Biochemist: The target is an HPt domain-containing protein from Flammeovirga. Its helices present greasy side chains mixed with lysines and aspartates. How does a minibinder cover the grease without stranding those charges?

Target: METNYLKTYRTIPLIKQNVWIKIKNFVREEQLGKLLHTFEDDLNELISKAKFSVQTKKKEELDSCLHTLKGIAGTIGASRLQIMAKEAESLDINTINENHFIEKIEKCGIDSLREMTKL

Starting binder: MFEELKNMSREEQIEEIKKYFENGEFFEMAFDVLEQGEDDEELLKRVVGVLEELKKELKESGENFFFYEVVKFAKSPFKEVAKEKGYE

Structure prediction before any mutation:
Amino acid sequence: METNYLKTYRTIPLIKQNVWIKIKNFVREEQLGKLLHTFEDDLNELISKAKFSVQTKKKEELDSCLHTLKGIAGTIGASRLQIMAKEAESLDINTINENHFIEKIEKCGIDSLREMTKL
Amino acid sequence: MFEELKNMSREEQIEEIKKYFENGEFFEMAFDVLEQGEDDEELLKRVVGVLEELKKELKESGENFFFYEVVKFAKSPFKEVAKEKGYE
């Protein structure tokens, strides 16, 4: 293999503040807690499915998980997570596996959830 | 973009909104429609109808619970504007 994946995501904020402003226009504070909990549950399920897809070398199944993850991340304002999921769709499965990219996505999701709970 | 929604079938409208969600743009789209709907009764009514049907579809599927909750909560602001404007 001749290509190494070296991109960093530190310049992309974990949370996009203008999205959070819009969410607060559509949901009450108590509803926001439910939304975050549902996001966390779906995120965990998607990560589990993505890890399984990498282990079984099934790129189409992996891309389905990444597509859904991109959507929920963008909608909740987890902008770094959204970008990582989007870019993973363009990577071959060997590159994802060799660079532990799903594990990096998982950590980004955890960090995003922690940041959202401080807001 | 939302003027195009007026010419779509209900099924096409649902698929269009799903595309916004898949691209992480649902609340951006919803906010823009809410601003336009203040002066556009037909647009507001169509969006409420689409969101009601989409909510039912997502509930029946038993998948993507986050999207279901997003759609469920997003309907309230549209209904409030309709009442304020007398559209019912």
């Amino acid at each position: 293999m001749e290509t190494n994946y070296l991109k960093t995501y530190r310049t992309i904020p974990l949370i996009k503040q203008n999205v959070w402003i819009k969410i607060k226009n559509f949901v009450r504070e108590e509803q926001l807690g439910k939304l975050l909990h549902t996001f966390e549950d779906d995120l965990n399920e998607l990560i589990s499915k993505a890890k399984f897809s990498v282990q079984t070398k099934k790129k189409e199944e992996l891309d389905s998980c990444l597509h859904t993850l991109k959507g929920i991340a963008g909608t909740i304002g987890a902008s770094r997570l959204q970008i990582m999921a989007k870019e993973a769709e363009s990577l071959d499965i060997n590159t994802i596996n060799e660079n532990h990219f799903i594990e990096k996505i998982e950590k980004c999701g955890i960090d995003s959830l922690r940041e959202m709970t401080k807001l | 973009m939302f003027e195009e929604l007026k010419n779509m079938s209900r099924e096409e409208q649902i698929e269009e909104i799903k595309k916004y969600f898949e691209n992480g743009e649902f609340f951006e789209m919803a906010f823009d429609v809410l601003e336009q709907g203040e002066d556009d009764e037909e647009l507001l009514k169509r969006v409420v109808g689409v969101l009601e049907e989409l909510k039912k579809e997502l509930k029946e599927s038993g998948e993507n619970f986050f999207f279901y909750e997003v759609v469920k909560f997003a309907k309230s602001p549209f209904k409030e504007v309709a009442k304020e404007k007398g559209y019912e």

Structural biologist: Through the fit of individual side chains, which each mutant tests against the running best. Every structure and binding effect here is computed, not measured.

Biochemist: Binder F66 lies against target L35, T38, F39, I72, T75 and I76. Does F66Y increase predicted binding, decrease it or leave it unchanged?

Structural biologist: It decreases it. Tyrosine loses target T38, and its hydroxyl probably suits this largely nonpolar pocket poorly.

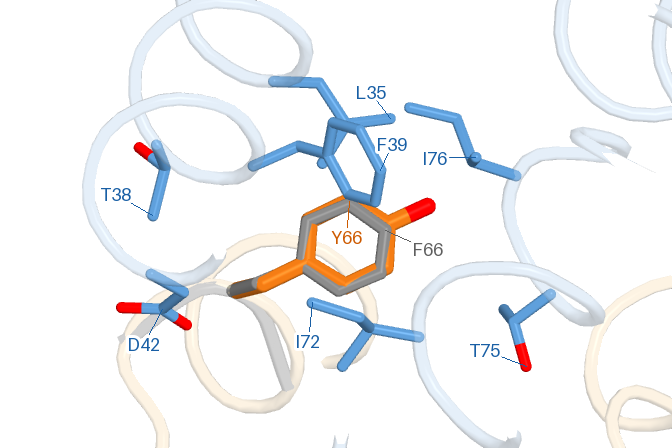
F66Y near target L35, F39 and I76, with the old side chain gray, the new orange and target residues blue. The close-ups each come from a single predicted structure, whose polar contacts are dashed; a bond that most other predictions lack is treated as absent in the text.

Biochemist: Binder F26 grazes target T75, F27 touches target I23, F26 and T75, and L34 meets target F26. Is F26T+F27Y+L34F predicted better, worse or tied?

Structural biologist: Far worse. No reliable bound arrangement emerges, so contacts cannot identify a culprit.

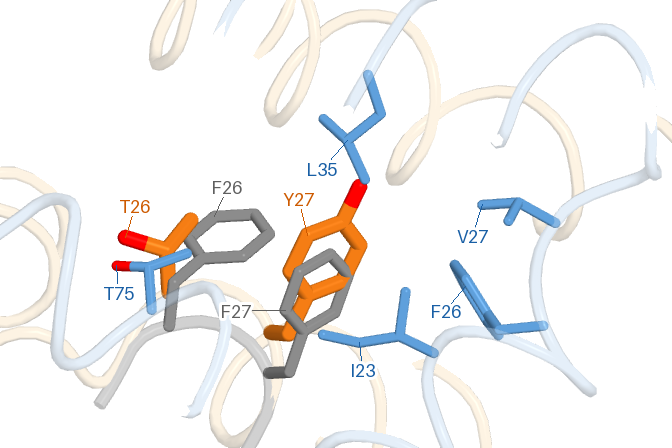
F27Y and F26T near target I23, F26 and T75.

Biochemist: Back in the pocket around target F39, should we expect F66L to help?

Structural biologist: No, expect a decline. Leucine also loses target T38, and probably fills the space less fully than phenylalanine.

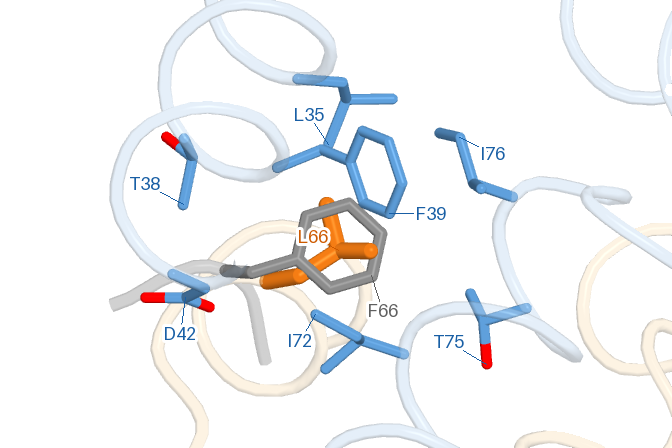
F66L near target L35, T38 and F39.

Biochemist: Binder F73 touches target V27, Q31, K34 and L35. What does F73W do to predicted binding?

Structural biologist: It decreases it. Of those partners only Q31 remains, suggesting the larger indole cannot settle there.

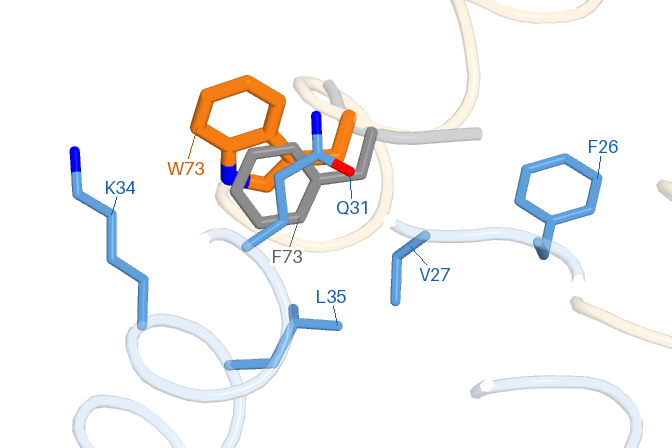
F73W near target V27, Q31, K34 and L35.

Biochemist: Binder N64 skims target D42 and T68, the F65 backbone hydrogen-bonds to D42, and V70 rests on target T75. How does N64S+F65K+V70A rate?

Structural biologist: Better in the prediction, making it the running best. Serine hydrogen-bonds to target D42. Lysine keeps the backbone bond, touches target T38 and forms a salt bridge with D41, while alanine contributes little contact. Complementing the acidic pair plausibly helps, though no mutation is isolated.

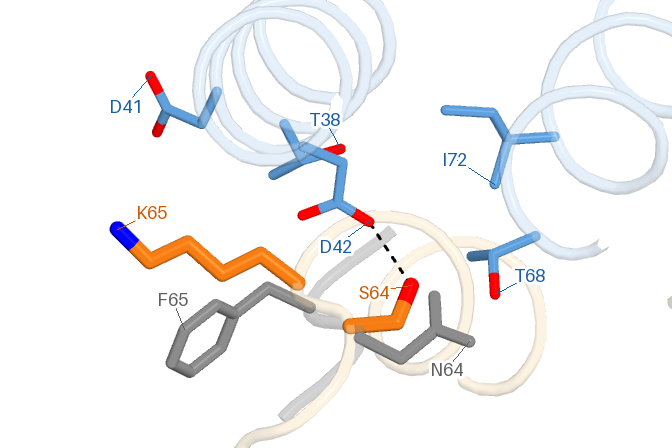
F65K and N64S near target T38, D41 and D42.

Biochemist: Binder P77 leans on target F26. Would we expect improvement from P77G?

Structural biologist: Yes, improvement is expected, and it carries forward. Glycine hardly reaches target F26, but binder F31 gains target I23 while other contacts disappear. Removing proline may let the helices resettle.

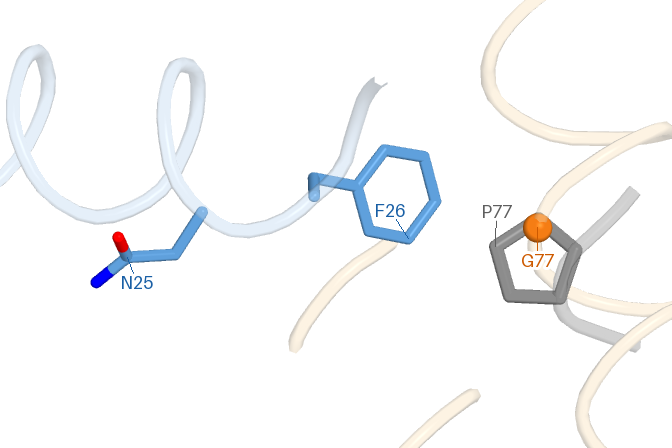
P77G near target N25 and F26.

Biochemist: Binder E25 brushes target T75, F27 touches target I23, L35 and T75, and A70 grazes L35. Which way does E25D+F27Y+A70Y move predicted binding?

Structural biologist: Sharply down. Aspartate has no lasting contact. Y27 shifts toward target V19 and K22, while Y70 takes over target L35 and T75. The backbone bond between binder G24 and target T75 disappears. Crowding is plausible, and both mutants containing F27Y fare badly, but it never appears alone.

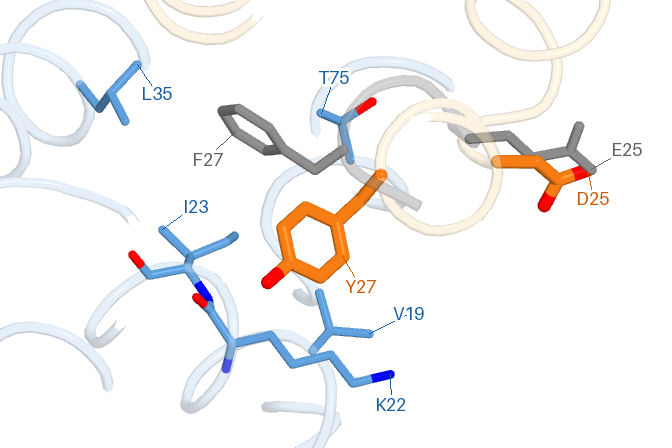
F27Y and E25D near target V19, K22, I23 and T75.

Biochemist: Binder S76 just reaches target Q31, and E80 has no stable partner. Better, worse or a tie for S76D+E80D?

Structural biologist: A predicted tie, so neither is kept. Both remain marginal to the interface.

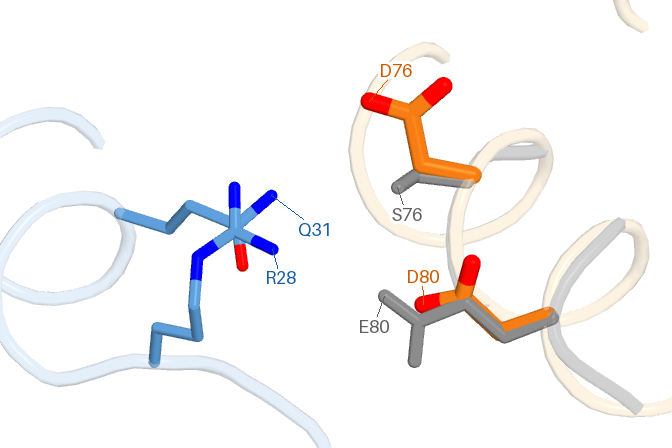
E80D and S76D near target R28 and Q31.

Biochemist: Binder F78 now lacks steady target contact. Should F78L improve things?

Structural biologist: No, expect no meaningful change. Leucine makes none either, and the running best stands.

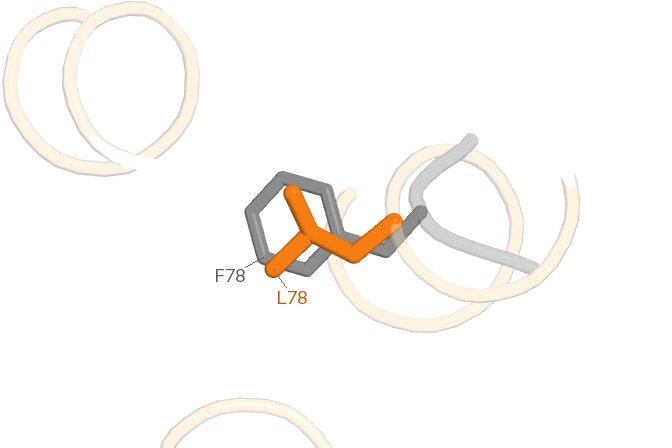
F78L, with no target residue close enough to draw.

Biochemist: Binder F67 grazes target D42, and E69 lies against target K34, L35 and T38. How would you classify F67N+E69I?

Structural biologist: Predicted binding increases, and both are kept. Asparagine only skims target D42 and I72. Isoleucine retains glutamate's partners and may better suit their hydrocarbon portions, including the lysine's stem, but the credit cannot be divided.

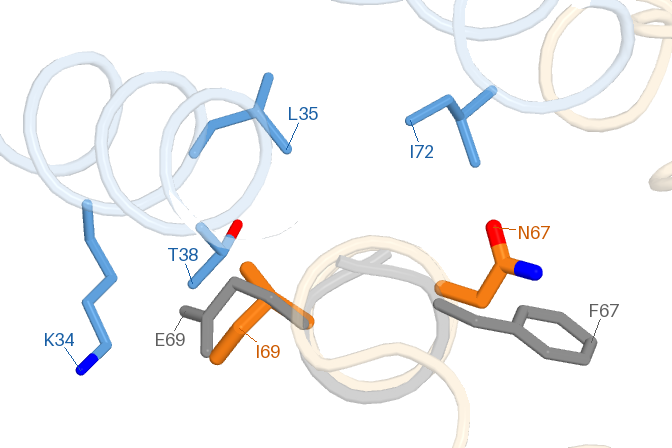
E69I and F67N near target K34, L35, T38 and I72.

Biochemist: Binder F66 now touches its original pocket plus target D42. How does F66Y rate in this background?

Structural biologist: Far worse, by prediction. Tyrosine keeps most contacts and even hydrogen-bonds to the target I76 backbone. That bond presumably cannot repay the cost of burying and accommodating a hydroxyl.

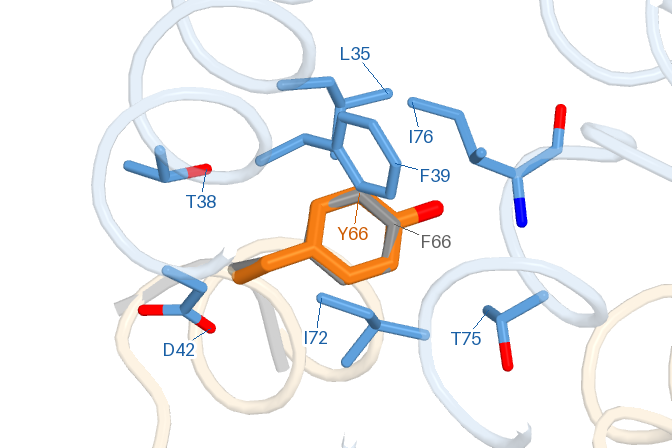
F66Y near target F39, D42 and I76.

Biochemist: Binder K65 touches target T38 and pairs with D41, while A74 brushes target F26. Should we expect a gain from K65R+A74P?

Structural biologist: No, expect a steep decline. Arginine retains only the backbone bond to target D42, and proline still just brushes target F26. The lost salt bridge could matter, as could proline distorting the helix.

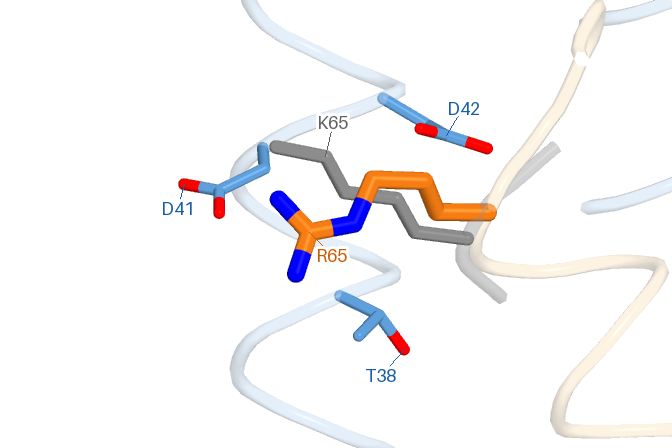
K65R near target T38, D41 and D42.

Biochemist: Binder A30 touches target F26, and I69 covers target K34, L35 and T38. What is the predicted effect of A30S+I69L?

Structural biologist: Decreased binding. Serine lets go of target F26. Leucine keeps the same partners, though binder F73 loses target K34. Either polarity or altered branching might be responsible.

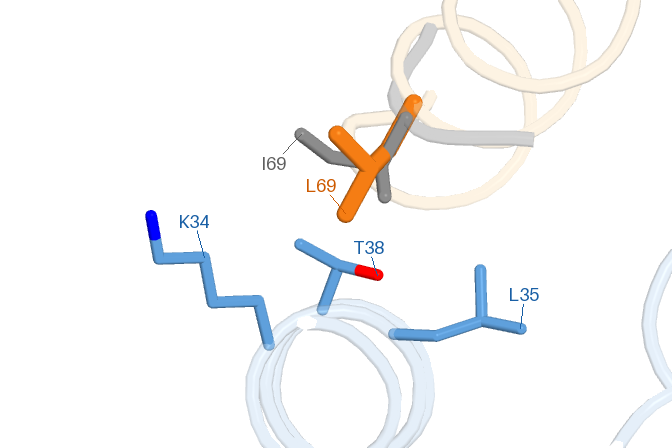
I69L near target K34, L35 and T38.

Biochemist: Binder F21 skims target G71 and T75, and S76 has no steady contact. Your verdict on F21L+S76D?

Structural biologist: Predicted better, and it becomes the running best. Both positions stay peripheral. Elsewhere, binder E28 gains target V19 and F73 loses target V27, but the contacts do not really explain the gain.

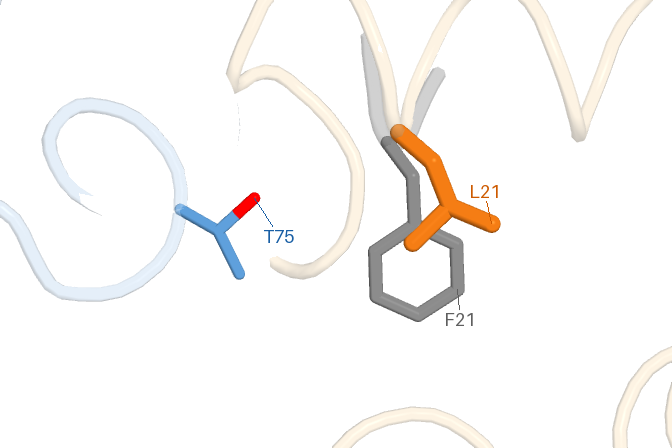
F21L near target T75.

Biochemist: Neither binder A30 nor E80 now holds a target contact. Is improvement expected from A30I+E80D?

Structural biologist: No, expect little change, so neither stays. Isoleucine reaches target F26 and aspartate forms a salt bridge with target R28, but binder F27 loses target L35. Gains and losses may cancel.

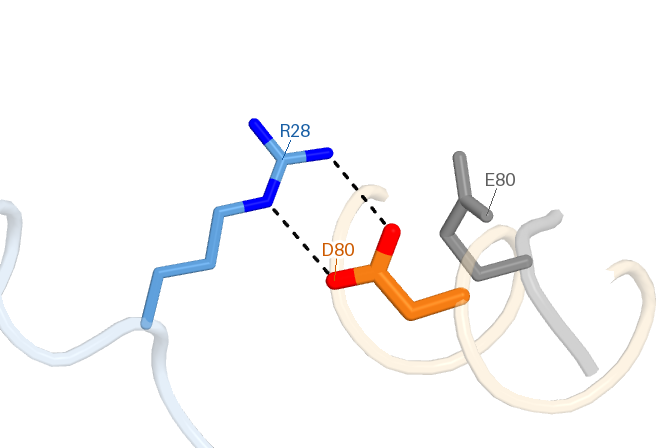
E80D near target R28.

Biochemist: The binder N23 backbone hydrogen-bonds to target Q82, and E25 grazes target T75. What does N23E+E25T do?

Structural biologist: Predicted binding is essentially unchanged, and we keep the running best. Both contacts persist, understandably for a bond made through the backbone.

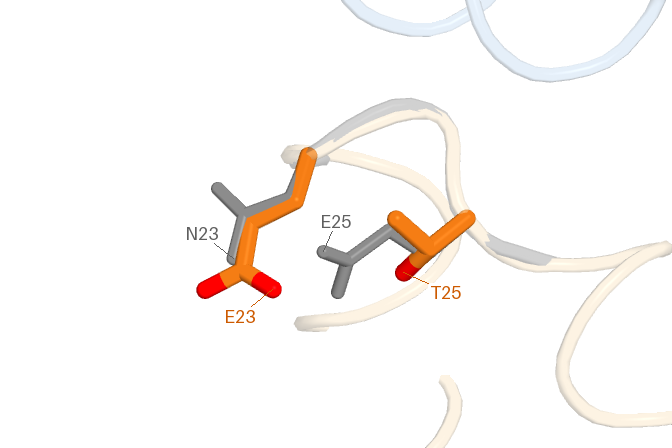
N23E and E25T, with no target residue close enough to draw.

Biochemist: Binder E28 pairs with target K16 and touches V19. Binder F31 covers target K22, I23 and F26, and F73 meets target Q31, K34 and L35. How does E28Y+F31W+F73Y compare?

Structural biologist: A predicted tie, so it is set aside. Y28 trades the salt bridge for packing on target N18, V19 and K22. W31 keeps target K22 and gains N25, but loses I23 and F26. Y73 adds target V27. These exchanges may offset each other.

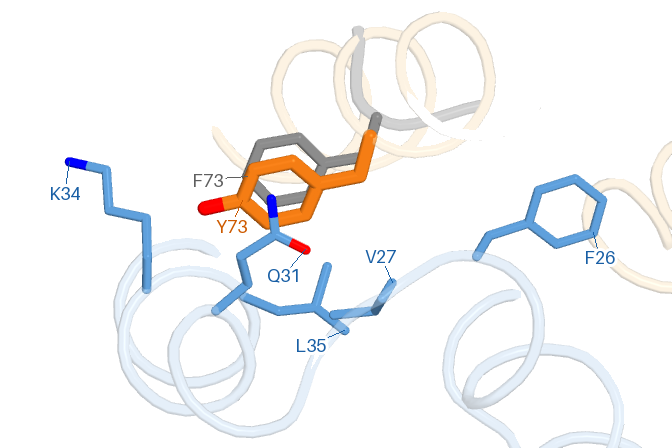
F73Y near target V27, Q31, K34 and L35.

Biochemist: Binder E25 still grazes target T75, and K79 has no regular partner. Should E25T+K79I help?

Structural biologist: No real change is expected, and neither is adopted. Threonine only grazes too, and isoleucine finds no partner, so both probably lie too far out to matter.

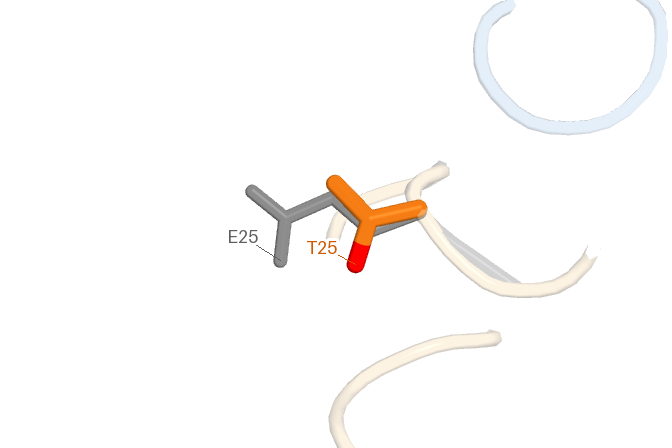
E25T, with no target residue close enough to draw.

Biochemist: Binder N23 bonds through its backbone to target Q82, E35 pairs with target K22, and F66 occupies its pocket. Where does N23E+E35R+F66L take predicted binding?

Structural biologist: Down. Glutamate loses the bond to target Q82, and arginine forfeits the salt bridge. Leucine keeps the pocket contacts, but binder F26 and F27 leave target T75. F66L's earlier decline makes it a suspect, though the charge reversal could contribute.

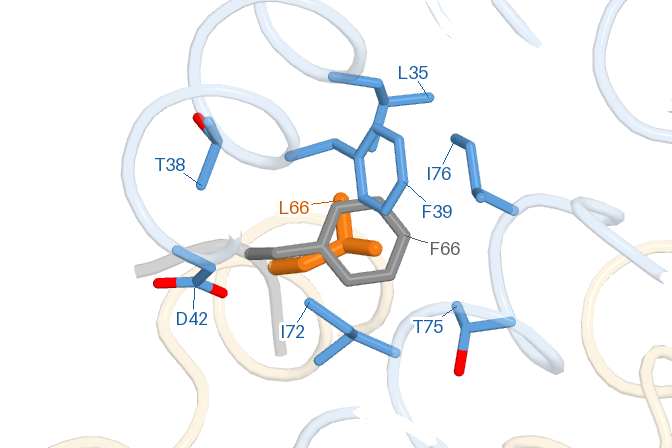
F66L near target L35, F39, I72 and I76.

Biochemist: Which design is best overall?

Structural biologist: The one carrying F21L+N64S+F65K+F67N+E69I+V70A+S76D+P77G. It is predicted to bind far better than the start, with a confidently modelled interface.

Final binder: MFEELKNMSREEQIEEIKKYLENGEFFEMAFDVLEQGEDDEELLKRVVGVLEELKKELKESGESKFNYIAVKFAKDGFKEVAKEKGYE

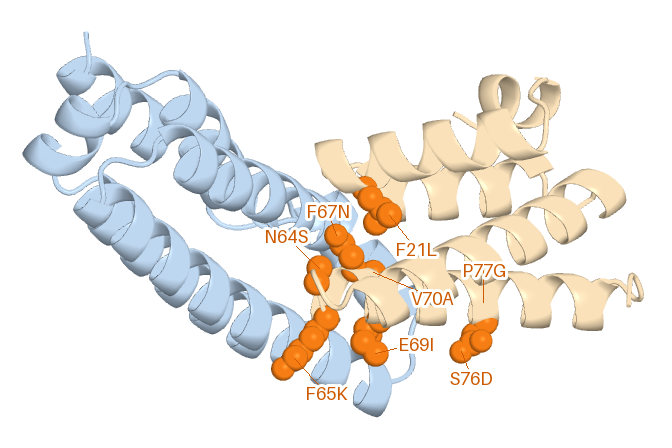
The final complex, with the target pale blue, the binder pale orange and side chains differing from the start as orange spheres.

Biochemist: So what does this target want?

Structural biologist: The predictions favor phenylalanine at binder position 66, among target L35, F39, I72 and I76, with its backbone bonded to target D42. Binder F27, F31 and L34 cover the greasy patch around target I23 and F26, while I69 and F73 cover target K34 and L35. Glycine is preferred to proline at 77.

Around that core, the favored design matches polarity: binder S64 and K65 meet target D42 and D41, and binder E28 and E35 meet target K16 and K22. Several of these choices are supported only in combination.

The predictions argue against tyrosine or leucine at binder position 66 and tryptophan at 73. Less certainly, they discourage tyrosine at 27, arginine at 65 and proline at 74. They also suggest that an extra hydrogen bond or salt bridge is no guarantee of improvement.